The starting design was a largely helical, 86-residue minibinder set against a DUF4440 domain-containing protein from Nocardia.

Target sequence: MPALAHLADVVAALHFDLAEWMSSNAPPKVFDRFANALDDKFSAVTTVGQVIDRDTLLAGVWSAKNSQPGLRIEVSDLEELAHSGKLVTVRFVAENCLAEVRTRRLVTAILLVADHGYLWRSVHETAVAKTE

Starting binder sequence: GEFFFFFFIIFIFILSFIKVFKKMEDKMSSDEKKEFKEFDKEFEKFKKDGGGDEEKFAKFFKQFLKIYKKLKGKKFFKKYLRKMRQ

Computed backbone of the complex, before any changes:
């Protein structure tokens, strides 16, 4: 399997689990998969320019269980920007879809190669303005 | 109108924690409760005004994080966070 296709699956799987958790009464294993994909030192820069750590993100995600019925997150345009040792840097588009509203963001992320896949080390998200 | 910011994960995050904090208000100090109630009041006004001002929303998220950091060390909230992992 080509490395880029595998990375695309990894990125898509994380966002699928997040959307599943937020859009339904998903079983705890869905949350656990999402949480276990994050490295212990994970942090994120949100679309409003604030840094949040792993614990803060997970507390929020846990609290958001089934809060957005119908939410889907579509991932596209994955690029591998760098691969040095166990660090892989990617960029992709994530788009939240709920009812007829779509909101897009550009994401740069650092992944760590681990024994059984990848761990997310950091993300930086920038909101994409709506056209028109 | 529609609240387009509802679809940002950060906004949903704030709404979810406001619900949790409201359930735990009686366990907060007087100063913490006053700060949270003022935040909740101002955030409700922001939502009613359409919530389209990105700079204003960024200030709300920053203030939310300050309140969260004060409360996350409390016994009642640590207990809530630990139950997430079980």
């Amino acid at each position: 399997m080509p490395a880029l296709a595998h990375l695309a699956d990894v990125v898509a799987a994380l966002h699928f689990d997040l959307a599943e958790w937020m859009s339904s009464n998903a079983p705890p294993k869905v949350f656990d998969r999402f949480a276990n994909a994050l490295d212990d030192k994970f942090s994120a820069v949100t679309t409003v320019g604030q840094v949040i750590d792993r614990d803060t993100l997970l507390a929020g995600v846990w609290s958001a269980k089934n809060s957005q019925p119908g939410l889907r997150i579509e991932v596209s345009d994955l690029e591998e920007l760098a691969h040095s040792g166990k660090l892989v840097t990617v960029r992709f588009v994530a788009e939240n879809c709920l009812a007829e509203v779509r909101t897009r963001r550009l994401v740069t992320a650092i992944l760590l190669v681990a024994d059984h896949g990848y761990l997310w080390r950091s993300v930086h998200e920038t909101a994409v303005a709506k056209t028109e | 109108g529609e609240f387009f910011f509802f679809f940002f994960i950060i906004f949903i995050f704030i709404l979810s924690f406001i619900k949790v904090f409201k359930k735990m208000e009686d366990k907060m100090s007087s100063d913490e409760k006053k700060e949270f109630k003022e935040f909740d009041k101002e955030f409700e006004k922001f939502k009613k005004d359409g919530g389209g001002d990105e700079e204003k929303f960024a200030k709300f998220f920053k203030q939310f994080l300050k309140i969260y950091k004060k409360l996350k060390g409390k016994k009642f909230f640590k207990k809530y966070l630990r139950k997430m992992r079980q």

All structures here were computed, and every verdict on binding came from a predicted interface score, not a measurement.

The binder's first helix laid Ile9, Ile10, Ile12, Phe13, Ser16 and Phe17 across a target surface that included Met22, Val48, Ala59, Gly60 and Ser63. From its third helix, Phe57, Phe61 and Leu65 covered the target's stretch from Thr46 to Ile52. Its fourth helix placed Tyr80, Leu81 and Met84 along the target helix bearing Leu58 to Ser63. Salt bridges joined binder Lys72 and Arg85 to target Asp53 and Asp55, respectively. Each new design was made from the best one so far, called the parent, and compared with it.

Phe6Lys, in the binder's N-terminal loop, was far superior to the starting design by the score. The phenylalanine had made no lasting contact with the target, whereas the lysine rested against target Ala127. Elsewhere, binder Tyr68 reached target Ala59 and binder Lys72 lost its salt bridge. Lysine can pack with its hydrocarbon stem while leaving its charge in water, which may have suited this edge of the site. This design became the parent.

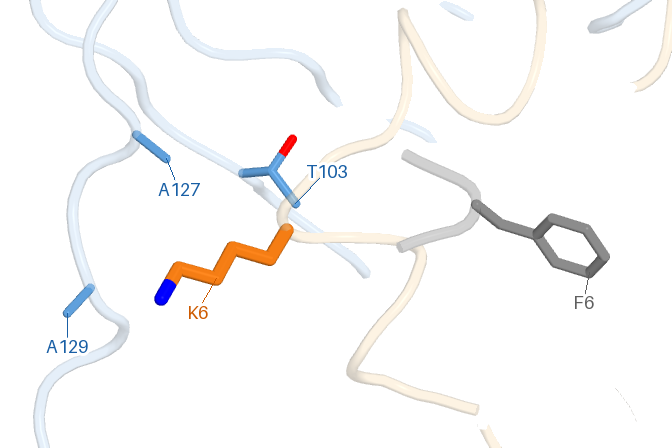
Phe6Lys near target Thr103, Ala127 and Ala129, with the old binder laid onto the new pose, the old side chain gray, the new one orange and target residues blue. The close-ups each come from a single predicted structure, whose polar contacts are dashed; some don't hold up in repeat predictions, and the text doesn't count them.

Glu2Gly/Leu81Arg was far inferior by the score and was dropped. In the parent, binder Glu2 had only grazed target Lys130, while Leu81 in the fourth helix sat on target Ala59. The variant could not be placed on the target with confidence. A charged arginine is a poor partner for an alanine methyl group, which offers one explanation, but the two changes were not separated.

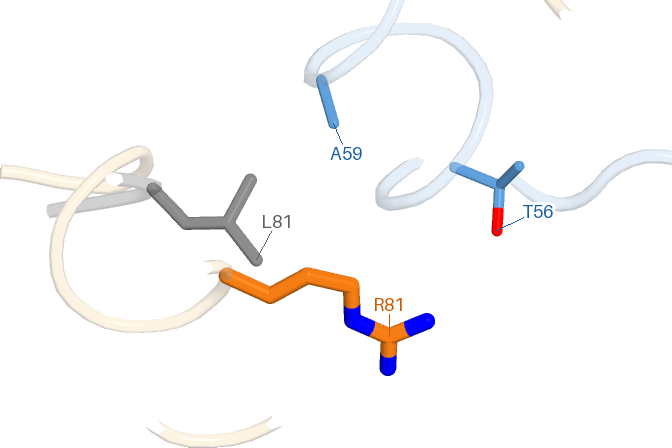
Leu81Arg, shown with target Thr56 and Ala59.

Ile10Val came out level with the parent by the score. In the first helix, isoleucine had touched target Thr46, Thr47 and Val48. Valine, one carbon smaller, kept Thr46 and Val48, while binder Lys6 lost its contact with target Ala127. Either branched side chain apparently served here, and the parent kept Ile10.

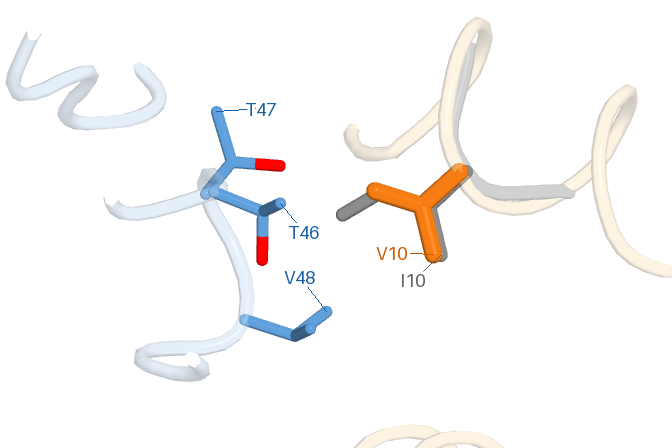
Ile10Val beside target Thr46, Thr47 and Val48.

Lys83Ile, in the fourth helix, gave a design far inferior by the score. The lysine had only brushed target Trp62, yet with isoleucine no reliable binding pose emerged. So faint a contact does not explain the loss. The binder may have needed a polar, helix-friendly residue at this spot, and Lys83 stayed.

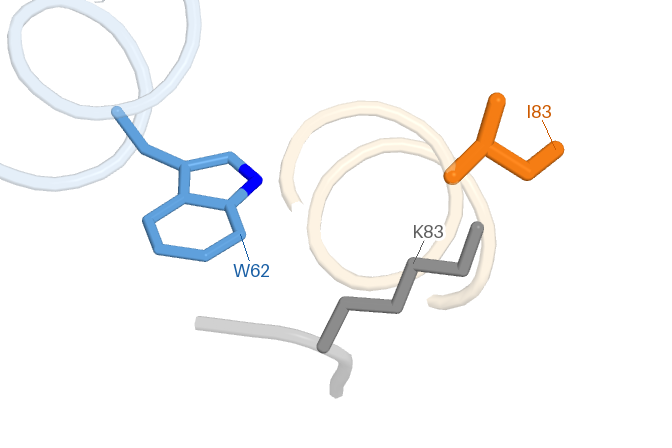
Lys83Ile near target Trp62, with the variant laid onto the earlier design's pose.

By the score, Leu81Tyr/Arg85Lys was also far inferior, leaving the parent in place. Binder Leu81 had rested on target Ala59, and Arg85 had been at the limit of contact with target Asp55 and Leu58. The new complex was too uncertain to read. Both replacements of Leu81 were larger and more polar, suggesting that leucine fitted this spot better, although each came with a second change.

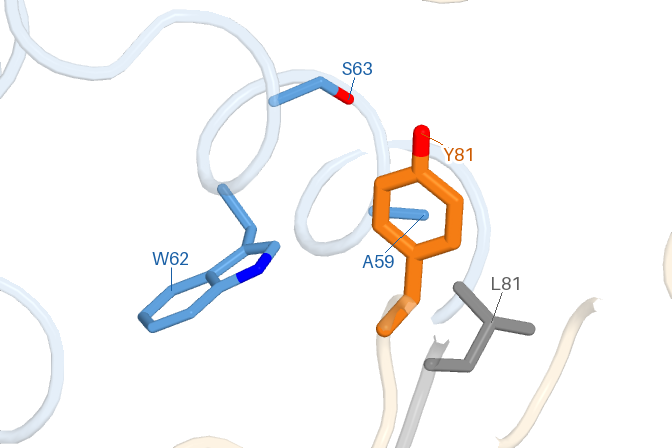
Leu81Tyr with target Ala59, Trp62 and Ser63.

Phe5His/Ile12Val was superior by the score, and both changes were carried forward. In the binder's loop, histidine lay against target Val101 and Thr103 and made a backbone hydrogen bond to Thr103, just as phenylalanine had. In the first helix, valine kept isoleucine's contacts with target Met22 and Gln68. The contacts therefore did not account for the gain, and neither change could be credited alone.

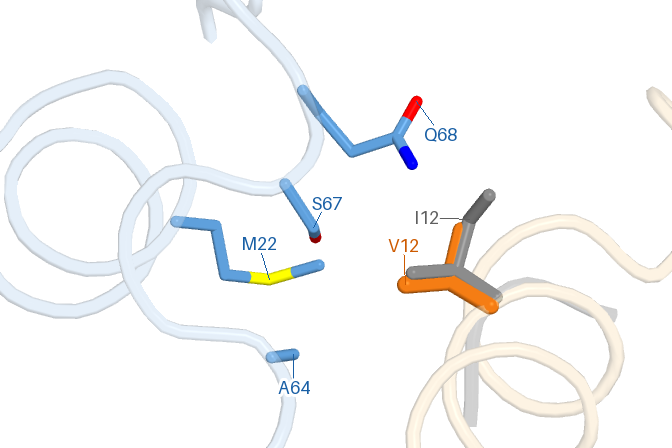
Ile12Val among target Met22, Ala64, Ser67 and Gln68.

Phe17Trp proved far inferior to this new parent by the score and was not kept. Both rings lay over target Ala59 and Gly60. However, binder Tyr80 lost its hydrogen bond to target Ser63, and both Tyr80 and Lys83 parted from target Trp62. The salt bridge from binder Lys72 to target Asp53 returned without making up the difference. The larger indole probably nudged the fourth helix aside, showing how a change can keep its own contacts while disturbing others.

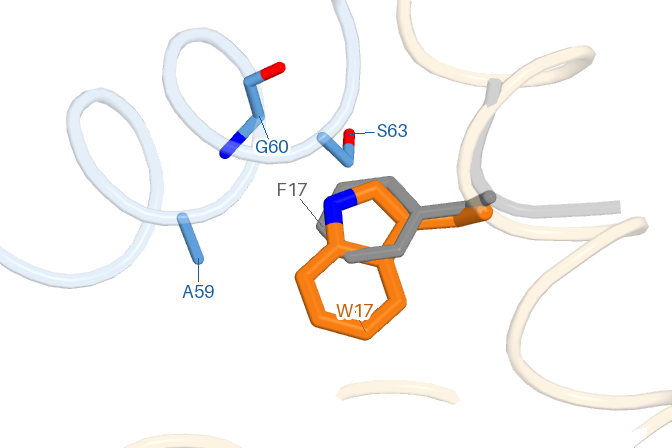
Phe17Trp against target Ala59, Gly60 and Ser63.

With Phe13Asn, the design was far inferior by the score and was discarded. This phenylalanine in the first helix had covered target Leu57, Gly60 and Val61, and without it the binder had no dependable placement. Glycine has no side chain, so it leaves a shallow hollow on a helix where a flat ring can lie. A short, polar asparagine presumably could not fill that space.

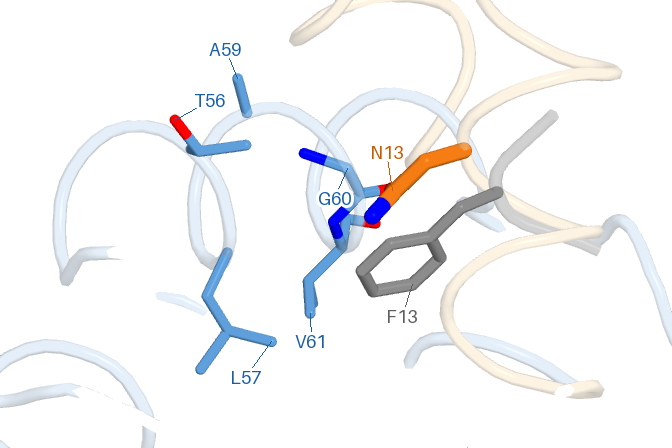
Phe13Asn near target Thr56, Leu57, Ala59, Gly60 and Val61, with the variant laid onto the earlier design's pose.

The score rated Phe7Gly/Phe17Trp far inferior, so the parent stood. Phe7 in the binder's loop had leaned on target Thr47 and Val48, whereas glycine scarcely reached Thr47. Binder Trp17 kept target Ala59 and Gly60 and added Ser63. Binder Phe4 and Phe8 gained contacts with target Leu98 and Asn96, respectively, but binder His5 lost its backbone hydrogen bond, Ile9 left target Met22 and Tyr80 left target Trp62. Since Phe17Trp had been very costly alone, the effect of the glycine remained unclear.

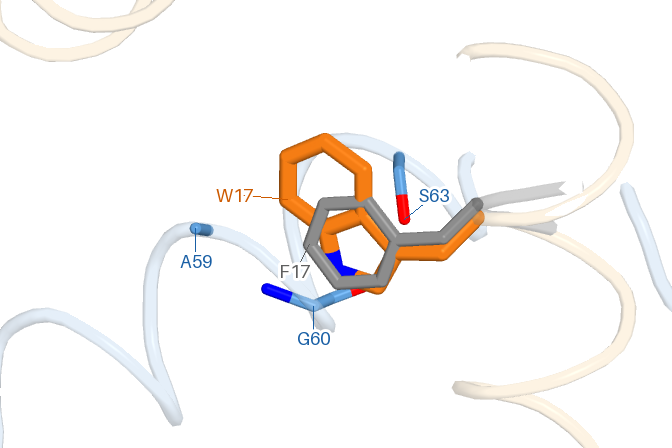
Phe17Trp in the Phe7Gly/Phe17Trp design, with target Ala59, Gly60 and Ser63.

Phe13Thr/Lys62Asn was far inferior by the score and went no further. It removed both the ring over target Leu57, Gly60 and Val61 and the third-helix lysine that lay against target Gln50. No trustworthy pose remained. The result resembled that of Phe13Asn, making another small polar residue at position 13 the likely cause, though Lys62Asn may have contributed.

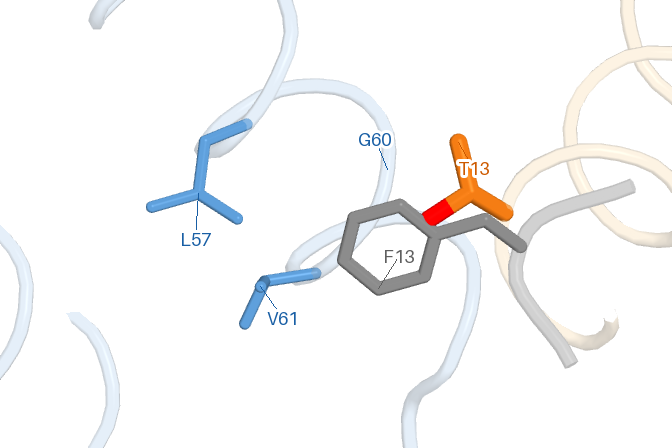
Phe13Thr facing target Leu57, Gly60 and Val61.

Phe13Leu/Phe17His likewise ranked as far inferior by the score and was set aside. The parent's two phenylalanines, one helical turn apart, had together covered target Leu57, Ala59, Gly60 and Val61. The variant's position on the target was unresolved. Leucine is still hydrophobic and histidine still aromatic, so this patch seemed to need the broad, nonpolar face of a phenyl ring at one or both positions.

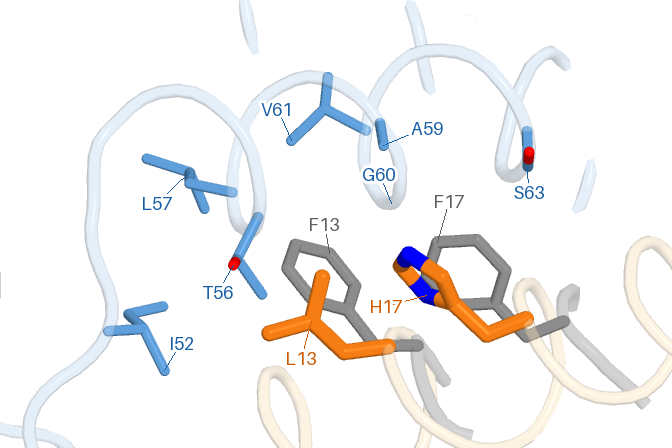
Phe13Leu/Phe17His with target Ile52, Thr56, Leu57, Ala59, Gly60, Val61 and Ser63.

Ile9Pro, near the start of the first helix, was far inferior by the score and was not retained. Isoleucine had pressed against target Met22, while proline only skimmed target Asn96. Its binder neighbours Phe8, Ile10 and Val12 lost contact with target Leu71, Thr46 and Met22, respectively, although binder Arg85 gained target Trp62. Proline has little reach and constrains the backbone, so it plausibly shifted this whole turn of helix.

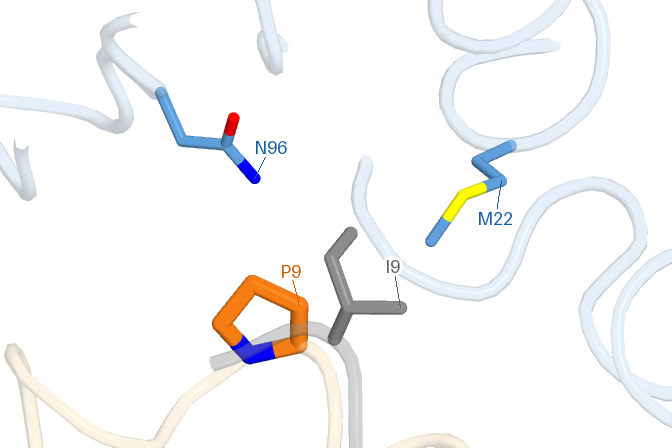
Ile9Pro near target Met22 and Asn96.

Phe57Val, in the third helix, was superior by the score and became the parent. Valine met target Val48, as phenylalanine had. Binder Phe13 exchanged target Val61 for Thr56, while binder His5 lost its backbone hydrogen bond to target Thr103 and Ile9 moved off target Met22. The smaller side chain may have let the binder settle differently, but the contacts gave no clear reason for the gain.

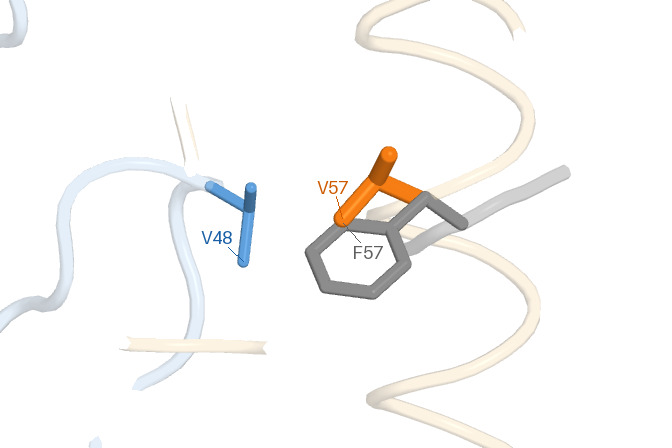
Phe57Val next to target Val48.

His5Gln/Lys72Arg was far inferior by the score, and neither change was kept. Binder His5 had been only marginally in touch with target Thr103, as had Lys72 with target Asp53. The glutamine now lay against target Val101, and the arginine formed a salt bridge with target Asp53 and a hydrogen bond to target Thr56. These added contacts did not explain the result. Polar groups must give up water to pair with each other, so a new polar contact need not improve predicted binding.

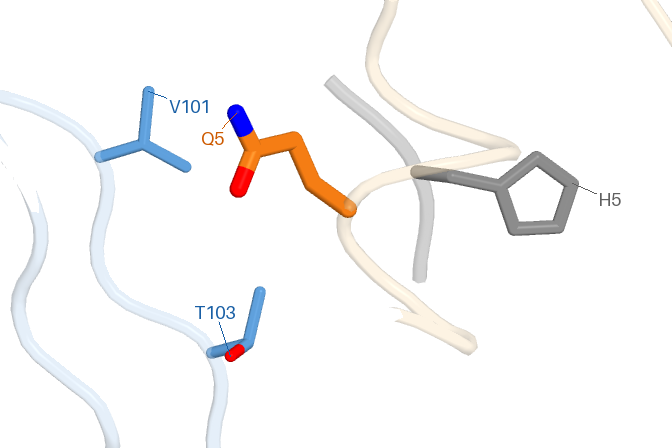
His5Gln alongside target Val101 and Thr103.

Ile9Leu/Arg82Lys was superior by the score and was adopted. In the parent, binder Ile9 had touched target Asn96. Leucine kept that contact and also reached target Met22, while binder Phe13 gained target Ile52. Neither arginine nor lysine at position 82, in the fourth helix, engaged the target consistently. Leucine branches farther from the backbone than isoleucine and suits helices well, making it the more plausible contributor, though it was not tried alone.

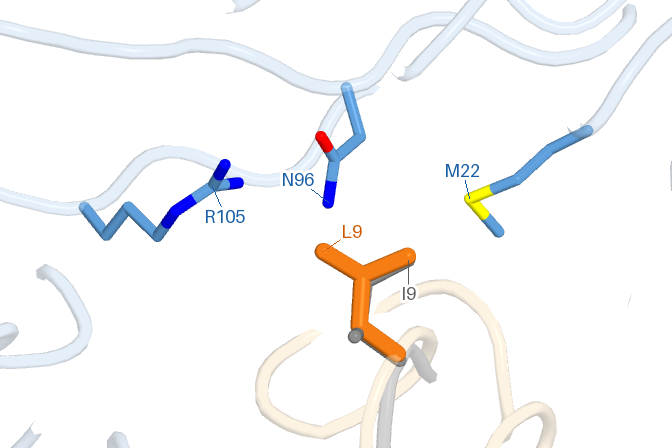
Ile9Leu with target Met22, Asn96 and Arg105.

Val57Phe/Lys83Tyr was far inferior by the score and was rejected. Binder Val57 had sat on target Val48 and Lys83 had lightly touched target Trp62, but the variant could not be positioned reliably. Restoring Phe57 undid an earlier gain, yet previous designs had held a pose with that residue. Together with the Lys83Ile result, this suggested that losing Lys83 did part of the damage.

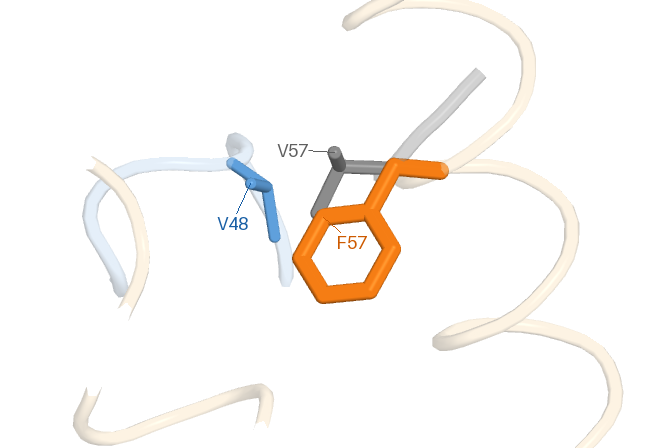
Val57Phe beside target Val48.

The best design overall carried Phe5His/Phe6Lys/Ile9Leu/Ile12Val/Phe57Val/Arg82Lys. It was far superior to the starting design by the score, and its interface was predicted with confidence.

Final binder sequence: GEFFHKFFLIFVFILSFIKVFKKMEDKMSSDEKKEFKEFDKEFEKFKKDGGGDEEKVAKFFKQFLKIYKKLKGKKFFKKYLKKMRQ

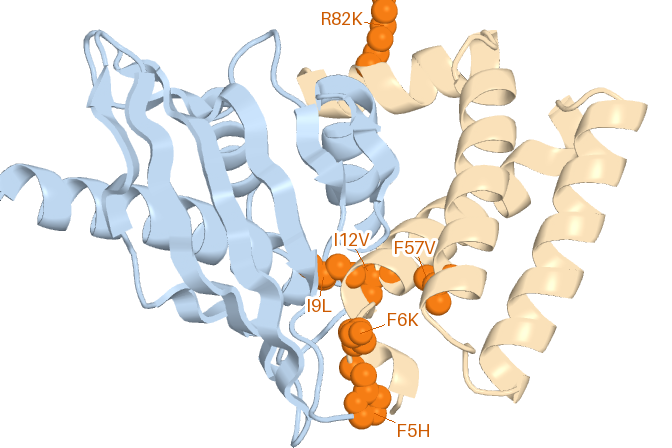
The whole final complex, with the target pale blue, the binder pale orange and the side chains that differ from the start as orange spheres.

For this target, the predictions favor a binder with phenylalanines at positions 13 and 17 lying over the target helix around Gly60. Around them, they favor aliphatic side chains: Leu9 and Val12 toward target Met22, and isoleucine or valine at 10 and valine at 57 toward target Val48. Lysine is preferred to phenylalanine at binder position 6, and Leu81 and Lys83 appear worth keeping. Binder Phe61 and Leu65 near target Ile52, and Tyr80 and Met84 near target Trp62, also carry the modelled interface, though they were never varied. The predictions argue against small polar residues at 13, tryptophan at 17, proline at 9, hydrophobic replacements at 83 and, less certainly, larger polar residues at 81. They also give no reason to trust a change simply because it adds a salt bridge or hydrogen bond.